# Side-chain changes in a minibinder modelled against the repressor YtrA

The starting design is a 76-residue minibinder with three helices, which lies mainly against the C-terminal helices of its target, the bacterial HTH-type transcriptional repressor YtrA.

Target sequence: MFTVDPKSTTPVYEQLVECVLRDVSAGELAVGDRIPPVRALSAELSLAAGTVAKAYREMETRGIIETRGRKGTFIAQGRDERDDAAARAVVDYLAVVADRLHYSPQECVALVERALDRRAQG

Starting binder sequence: SRWSRSSWFLLFYIVLGYARMEDPGKSRRERVRGVRRSRRGFRRIARRNPSISRSEVRRIERLFERILERAERADQ

Computed backbone of the complex, before any changes:
């Protein structure tokens, strides 16, 4: 959810970026969630389209969002160095399990469950 | 990958939660917070994708409970 304070010394485009970061950190926005197009958000907030576009460009530069052409704009993994490393490791793991070893999603859940059981014993 | 996009993101959040539980560069409090973020991500995917069965959602919720309990009690 986007909230803008016109009395703040923080530029409006930065306030928009902070809203998204806050919602992602809180889990209100998740990786893969779609966010509104620039025109729709500009109309909703009564902001110049250039201001919203600048916020979206800043977020895209930081890896907070990604554009998928006609499909829209989506929340991506952030640029926190340790979160980035953890996310990359998870992507690599899923690629091996799904693509090389051909596990189903349900089988992958079972692998995680068994890993958790083993850690509890050791 | 032959997985649907929603399945891929569900698994992404589950495995990320597991990884955050074990992150040696974080304090216990930071690990718990990270696991909770991953659980919130999972819940959002589940809410937005009605094709995911309630029994699958409950199974994954129980899995997150175990991960969170482990992160909260970790003194090993």

The binder's N-terminal loop and helix 1 cover a largely hydrophobic surface running from target Ala86 to Leu116. Helix 3 follows the target from Gln106 to Arg119, while helix 2 reaches toward its N-terminal region. All structures and outcomes here are computed predictions, not measurements. Each round changes the template, meaning the best design so far, and is compared with it.

## 1. W3F and V15A

Binder Trp3, in the N-terminal loop, nestles among target Leu94, Ala98, Ser104, Pro105 and Cys108 and hydrogen-bonds to the Tyr103 backbone. Val15, in binder helix 1, rests on target Val90 and Tyr93. The variant's affinity is estimated to be far lower than the template's, and no reliable binding mode emerges. Both side chains shrink, and phenylalanine lacks the indole NH, so either change could be responsible.

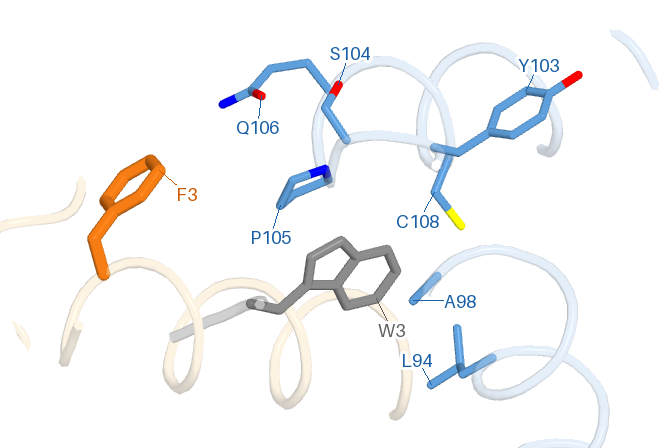
W3F overlaid on the template's pose, with the old side chain gray, the new one orange and target residues, including Leu94, Tyr103 and Pro105, blue. The close-ups each come from a single predicted structure, whose polar contacts are dashed; the text follows the consensus of the predictions, so the two can differ.

## 2. F9L and Y13I

In binder helix 1, Phe9 has no consistent partner, while Tyr13 lies against target Ala30 and Val31 and hydrogen-bonds to the latter's backbone. Modelling suggests that the binder loses much of its affinity with these changes. Its placement becomes uncertain. Isoleucine cannot supply tyrosine's hydrogen bond, although F9L may also contribute.

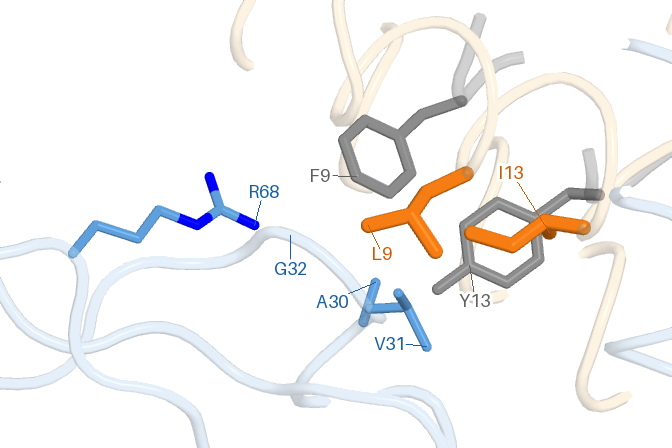
Y13I and F9L overlaid on the template's pose, with target Ala30, Val31, Gly32 and Arg68.

## 3. R5L and F9G

Arg5, in binder helix 1, sits near the like charges of target Arg68 and Lys71; binder Phe9 makes no lasting target contact. With these changes, the modelled binder appears to bind far less tightly, and it cannot be placed with confidence. The contacts do not explain this, though glycine may destabilize the helix.

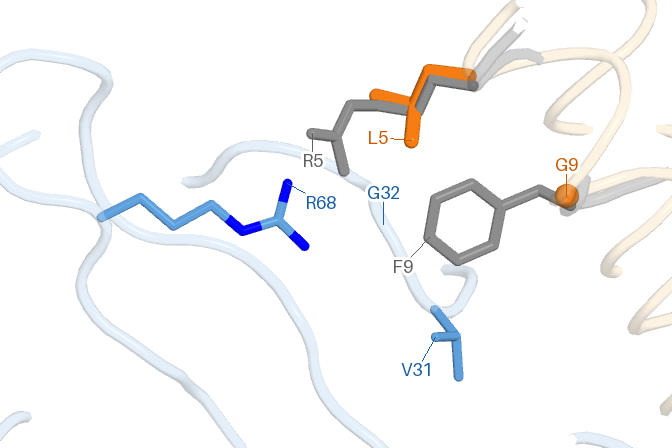
R5L and F9G overlaid on the template's pose, with target Val31, Gly32 and Arg68.

## 4. W8T

Trp8, in binder helix 1, covers target Val91 and Leu94. For this variant, predicted affinity falls sharply relative to the template, with no dependable pose. A small, polar threonine probably cannot cover this hydrophobic patch as the broad indole ring does.

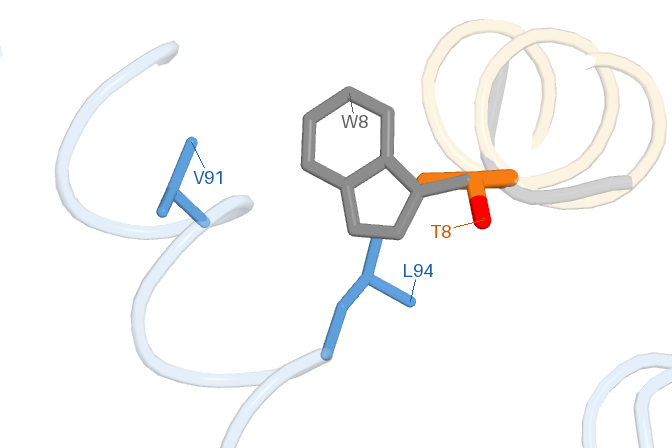
W8T overlaid on the template's pose, with target Val91 and Leu94.

## 5. K26A and R70E

Binder Lys26, in a loop, lies against target Arg82. Arg70, in binder helix 3, lies against target Arg119 and hydrogen-bonds to its backbone. After these changes, predicted affinity is higher, and the variant becomes the template.

Ala26 only grazes target Arg82, Glu70 forms a salt bridge with target Arg119, and binder Met21 moves from target Leu116 to Arg119. Relief of repulsion between positive charges is a likely reason, though neither change can be credited alone.

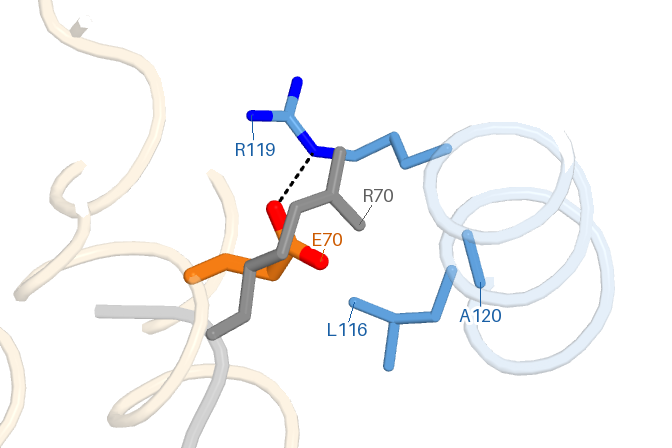
R70E with target Leu116, Arg119 and Ala120.

## 6. S7M

Ser7, early in binder helix 1, touches target Pro105. The S7M variant's affinity is estimated to be higher than the template's, so the change is carried forward. Met7 meets the same proline, while binder Leu11 loses contact with target Val109. The longer, nonpolar side chain probably suits the proline ring better than a hydroxyl does.

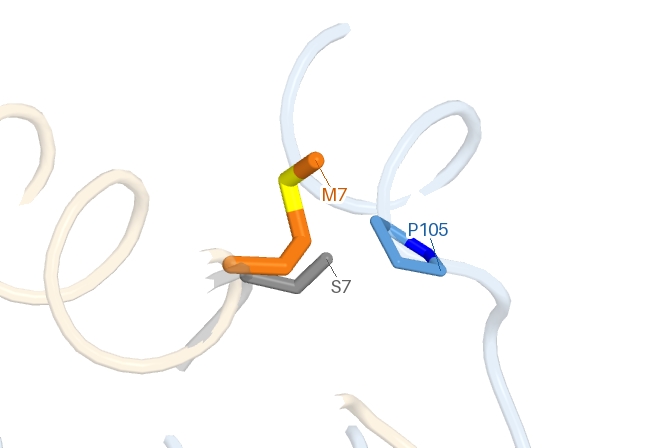
S7M beside target Pro105, with the previous binder overlaid on the new pose.

## 7. W3K and V15W

Binder Trp3 occupies the site lined by target Leu94, Ala98, Pro105 and Cys108, and binder Val15 meets target Val90 and Tyr93. Modelling suggests a large loss of affinity, with no well-defined complex. Lysine would bring charge into a mostly nonpolar site, and tryptophan may be too bulky at position 15; their effects cannot be separated.

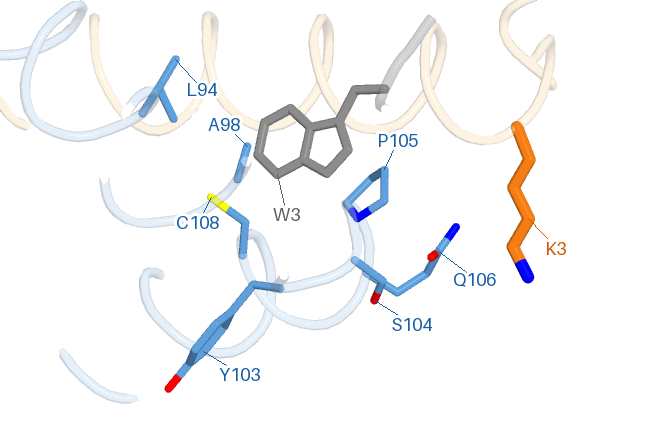
W3K overlaid on the template's pose, with target residues including Leu94, Ala98, Pro105 and Cys108.

## 8. I14W and D23V

Ile14, in binder helix 1, brushes target Val112, while Asp23, in the following loop, forms a salt bridge with target Arg82. With these changes, the binder is predicted to bind far less tightly, and its position is unresolved. Valine cannot keep the charge pair, and tryptophan may crowd the interface.

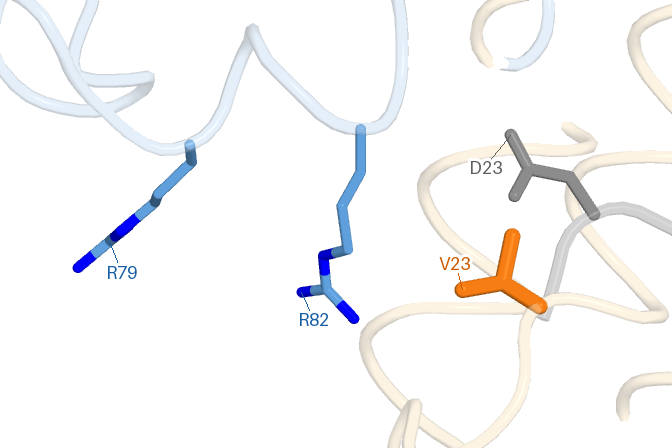
D23V with target Arg79 and Arg82.

## 9. I14L and E56L

Binder Ile14 makes only marginal contact with target Val112, and Glu56, in binder helix 3, touches and hydrogen-bonds to target Gln106. For this variant, computed affinity rises relative to the template, and both changes are kept.

Leu14 sits against both target Val109 and Val112, whereas Leu56 just reaches target Gln106 and Val109. Leucine's branching may fit the two valines better than isoleucine's, but I14L is not tested alone.

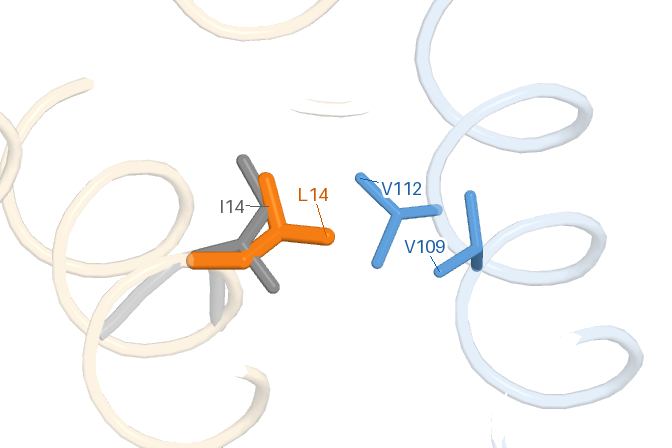
I14L beside target Val109 and Val112, with the previous binder overlaid on the new pose.

## 10. E22H and L63Y

Glu22, in binder helix 1, forms a salt bridge with target Arg119; Leu63, in binder helix 3, rests on target Glu113 and Leu116. After these changes, predicted affinity is much lower.

The binder shifts, with His22 touching and hydrogen-bonding to target Arg119 and Tyr63 meeting target Val112 and Leu116. Binder Tyr18 and Arg59 gain packing, but Met21 loses its contact with target Arg119 and Glu70 its salt bridge. Lost charge pairing and displacement by the larger tyrosine are both plausible causes.

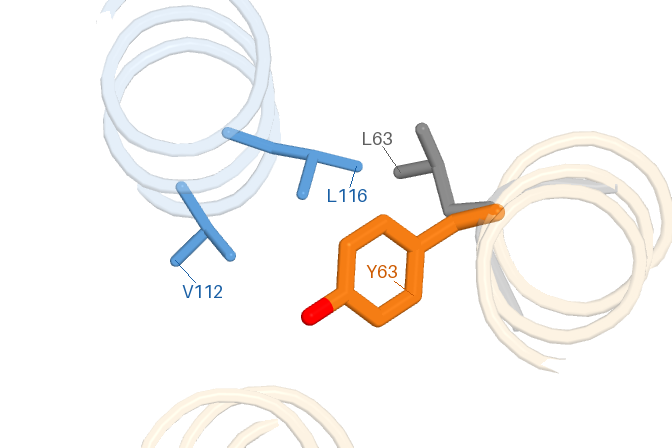
L63Y beside target Val112 and Leu116, with the previous binder overlaid on the new pose.

## 11. S6R and W8A

In binder helix 1, Ser6 has no regular target partner, while Trp8 lies over target Val91 and Leu94. The variant's affinity is estimated to be far below the template's, and no trustworthy pose is found. Given round 4, removal of the indole is the likelier cause.

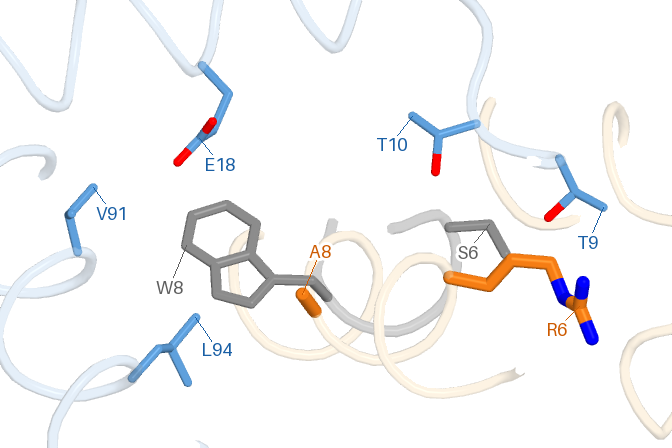
W8A and S6R overlaid on the template's pose, with target Thr9, Thr10, Glu18, Val91 and Leu94.

## 12. R44M

Arg44, in binder helix 2, has no persistent target contact in the template. Modelling suggests that the binder retains about the same affinity upon R44M, and the change is not kept. Met44 meets target Arg62 and binder Tyr18 picks up target Val112, but these contacts seem to add little.

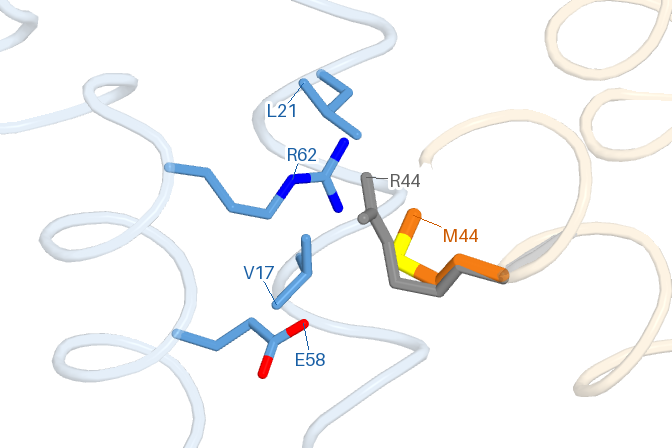
R44M with target Val17, Leu21, Glu58 and Arg62, the previous binder overlaid on the new pose.

## 13. W8T and V15L

Binder Trp8 contacts target Val91 and Leu94, and binder Val15 contacts target Val90 and Tyr93. With these changes, the modelled binder appears to bind less tightly.

In a shifted pose, Thr8 scarcely reaches target Leu94, while Leu15 spans target Val90, Tyr93 and Leu94. Binder Ser1 gains a hydrogen bond to target Asp99, but binder Leu14 and Leu16 leave target Val109 and Val90, respectively. The setback is milder than in round 4, perhaps because Leu15 partly replaces the indole's packing, although the template also differs.

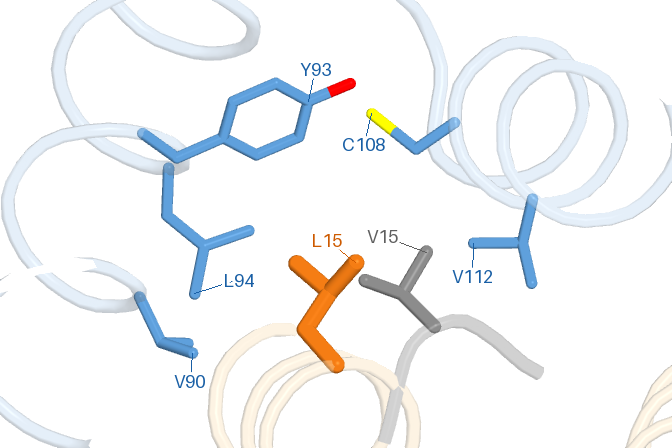
V15L with target Val90, Tyr93, Leu94, Cys108 and Val112.

## 14. L11W

Leu11, in binder helix 1, fits against target Pro105 and Cys108. For L11W, predicted affinity drops steeply relative to the template. Trp11 reaches target Tyr93, Leu94, Cys108 and Val112, while binder Trp3 loses touch with target Leu94. Despite its wider reach, the large ring probably disturbs the neighbouring packing.

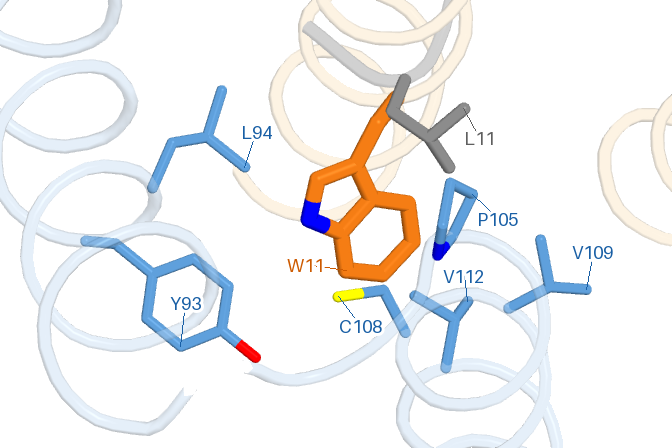
L11W with target Tyr93, Leu94, Pro105, Cys108, Val109 and Val112.

## 15. G25N

Gly25, in the binder loop after helix 1, skims target Arg82. After G25N, predicted affinity is about the same, and the template stands. Asn25 touches that arginine just as lightly, which suggests that the added side chain contributes little.

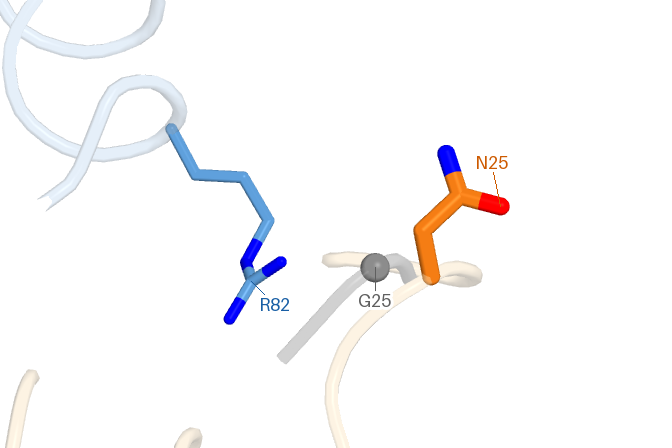
G25N with target Arg82.

## 16. S6A and E70L

Binder Ser6 makes no stable target contact, and binder Glu70 forms a salt bridge with target Arg119. The variant's affinity is estimated to be close to that of the template, which is retained.

Ala6 also lacks a partner, while binder Leu70 and Glu22 now pack against target Arg119. This packing may offset the lost salt bridge, or avoiding a positive charge at position 70 may matter more than supplying a negative one.

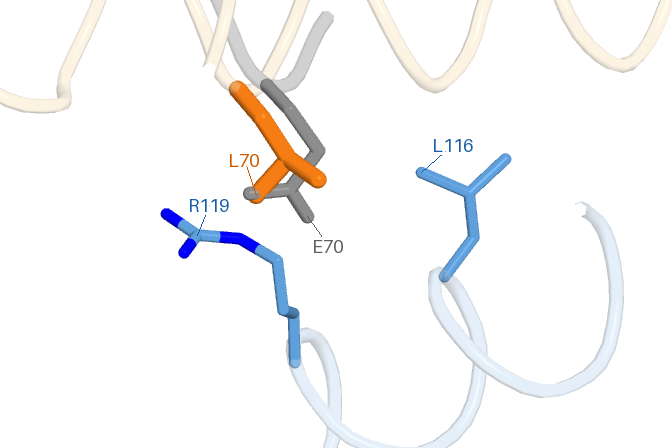
E70L with target Leu116 and Arg119.

## 17. R5S and R48K

Neither Arg5, in binder helix 1, nor Arg48, in helix 2, consistently touches the target in the template. Modelling suggests that the binder roughly keeps its affinity, and neither change is adopted. Ser5 still has no partner, Lys48 grazes target Thr9, and binder Ser1 gains a hydrogen bond to target Asp99. Both arginines seem dispensable here.

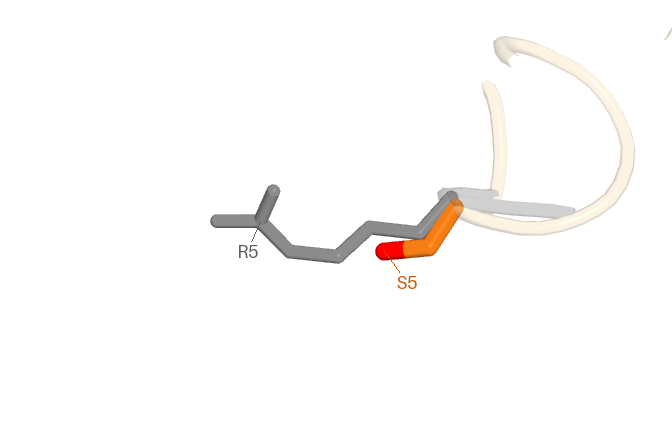
R5S, with the previous binder overlaid on the new pose and no target residue near enough to draw.

## The final design and what the target favors

The best design overall is the template from round 9, carrying S7M, I14L, K26A, E56L and R70E. It is predicted to bind far better than the start, through a confidently modelled interface.

Final binder sequence: SRWSRSMWFLLFYLVLGYARMEDPGASRRERVRGVRRSRRGFRRIARRNPSISRSLVRRIERLFERILEEAERADQ

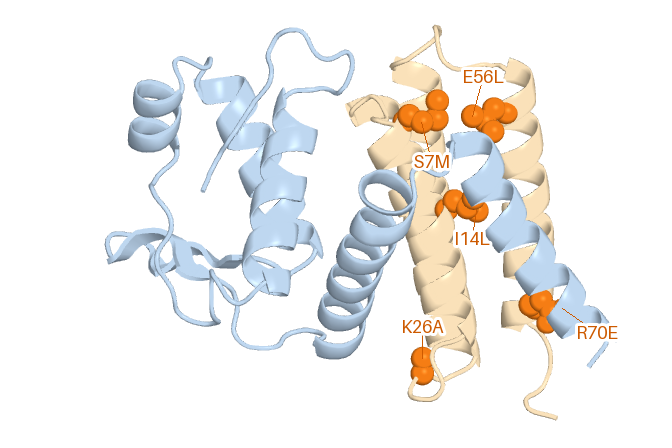
The final complex, with the target pale blue, the binder pale orange and side chains that differ from the start as orange spheres.

The predictions favor a hydrophobic binder face fitted to the target's C-terminal helices. Tryptophan suits binder position 8, over target Val91 and Leu94, and probably position 3, where it also hydrogen-bonds to the target backbone. Medium-sized nonpolar side chains suit the nearby binder positions: methionine at 7, leucine at 11, 14 and 63, and valine at 15. Binder Phe12, Leu16, Tyr18 and Ile67 extend this face but are not varied.

At the rim, the predictions favor complementary charge. Binder Asp23 and Glu30 pair with target Arg82, and binder Glu22 and Glu70 with target Arg119, although leucine appears tolerated at 70. Binder Arg20, Arg59 and Arg66 pair with target Asp83, Glu113 and Asp117, respectively.

The predictions most directly disfavor a small residue at binder position 8 and tryptophan at 11. Paired changes also argue, less certainly, against positive charges facing target Arg82 and Arg119, large aromatics at binder positions 14, 15 and 63, and replacing binder Trp3, Phe9, Tyr13, Glu22 or Asp23.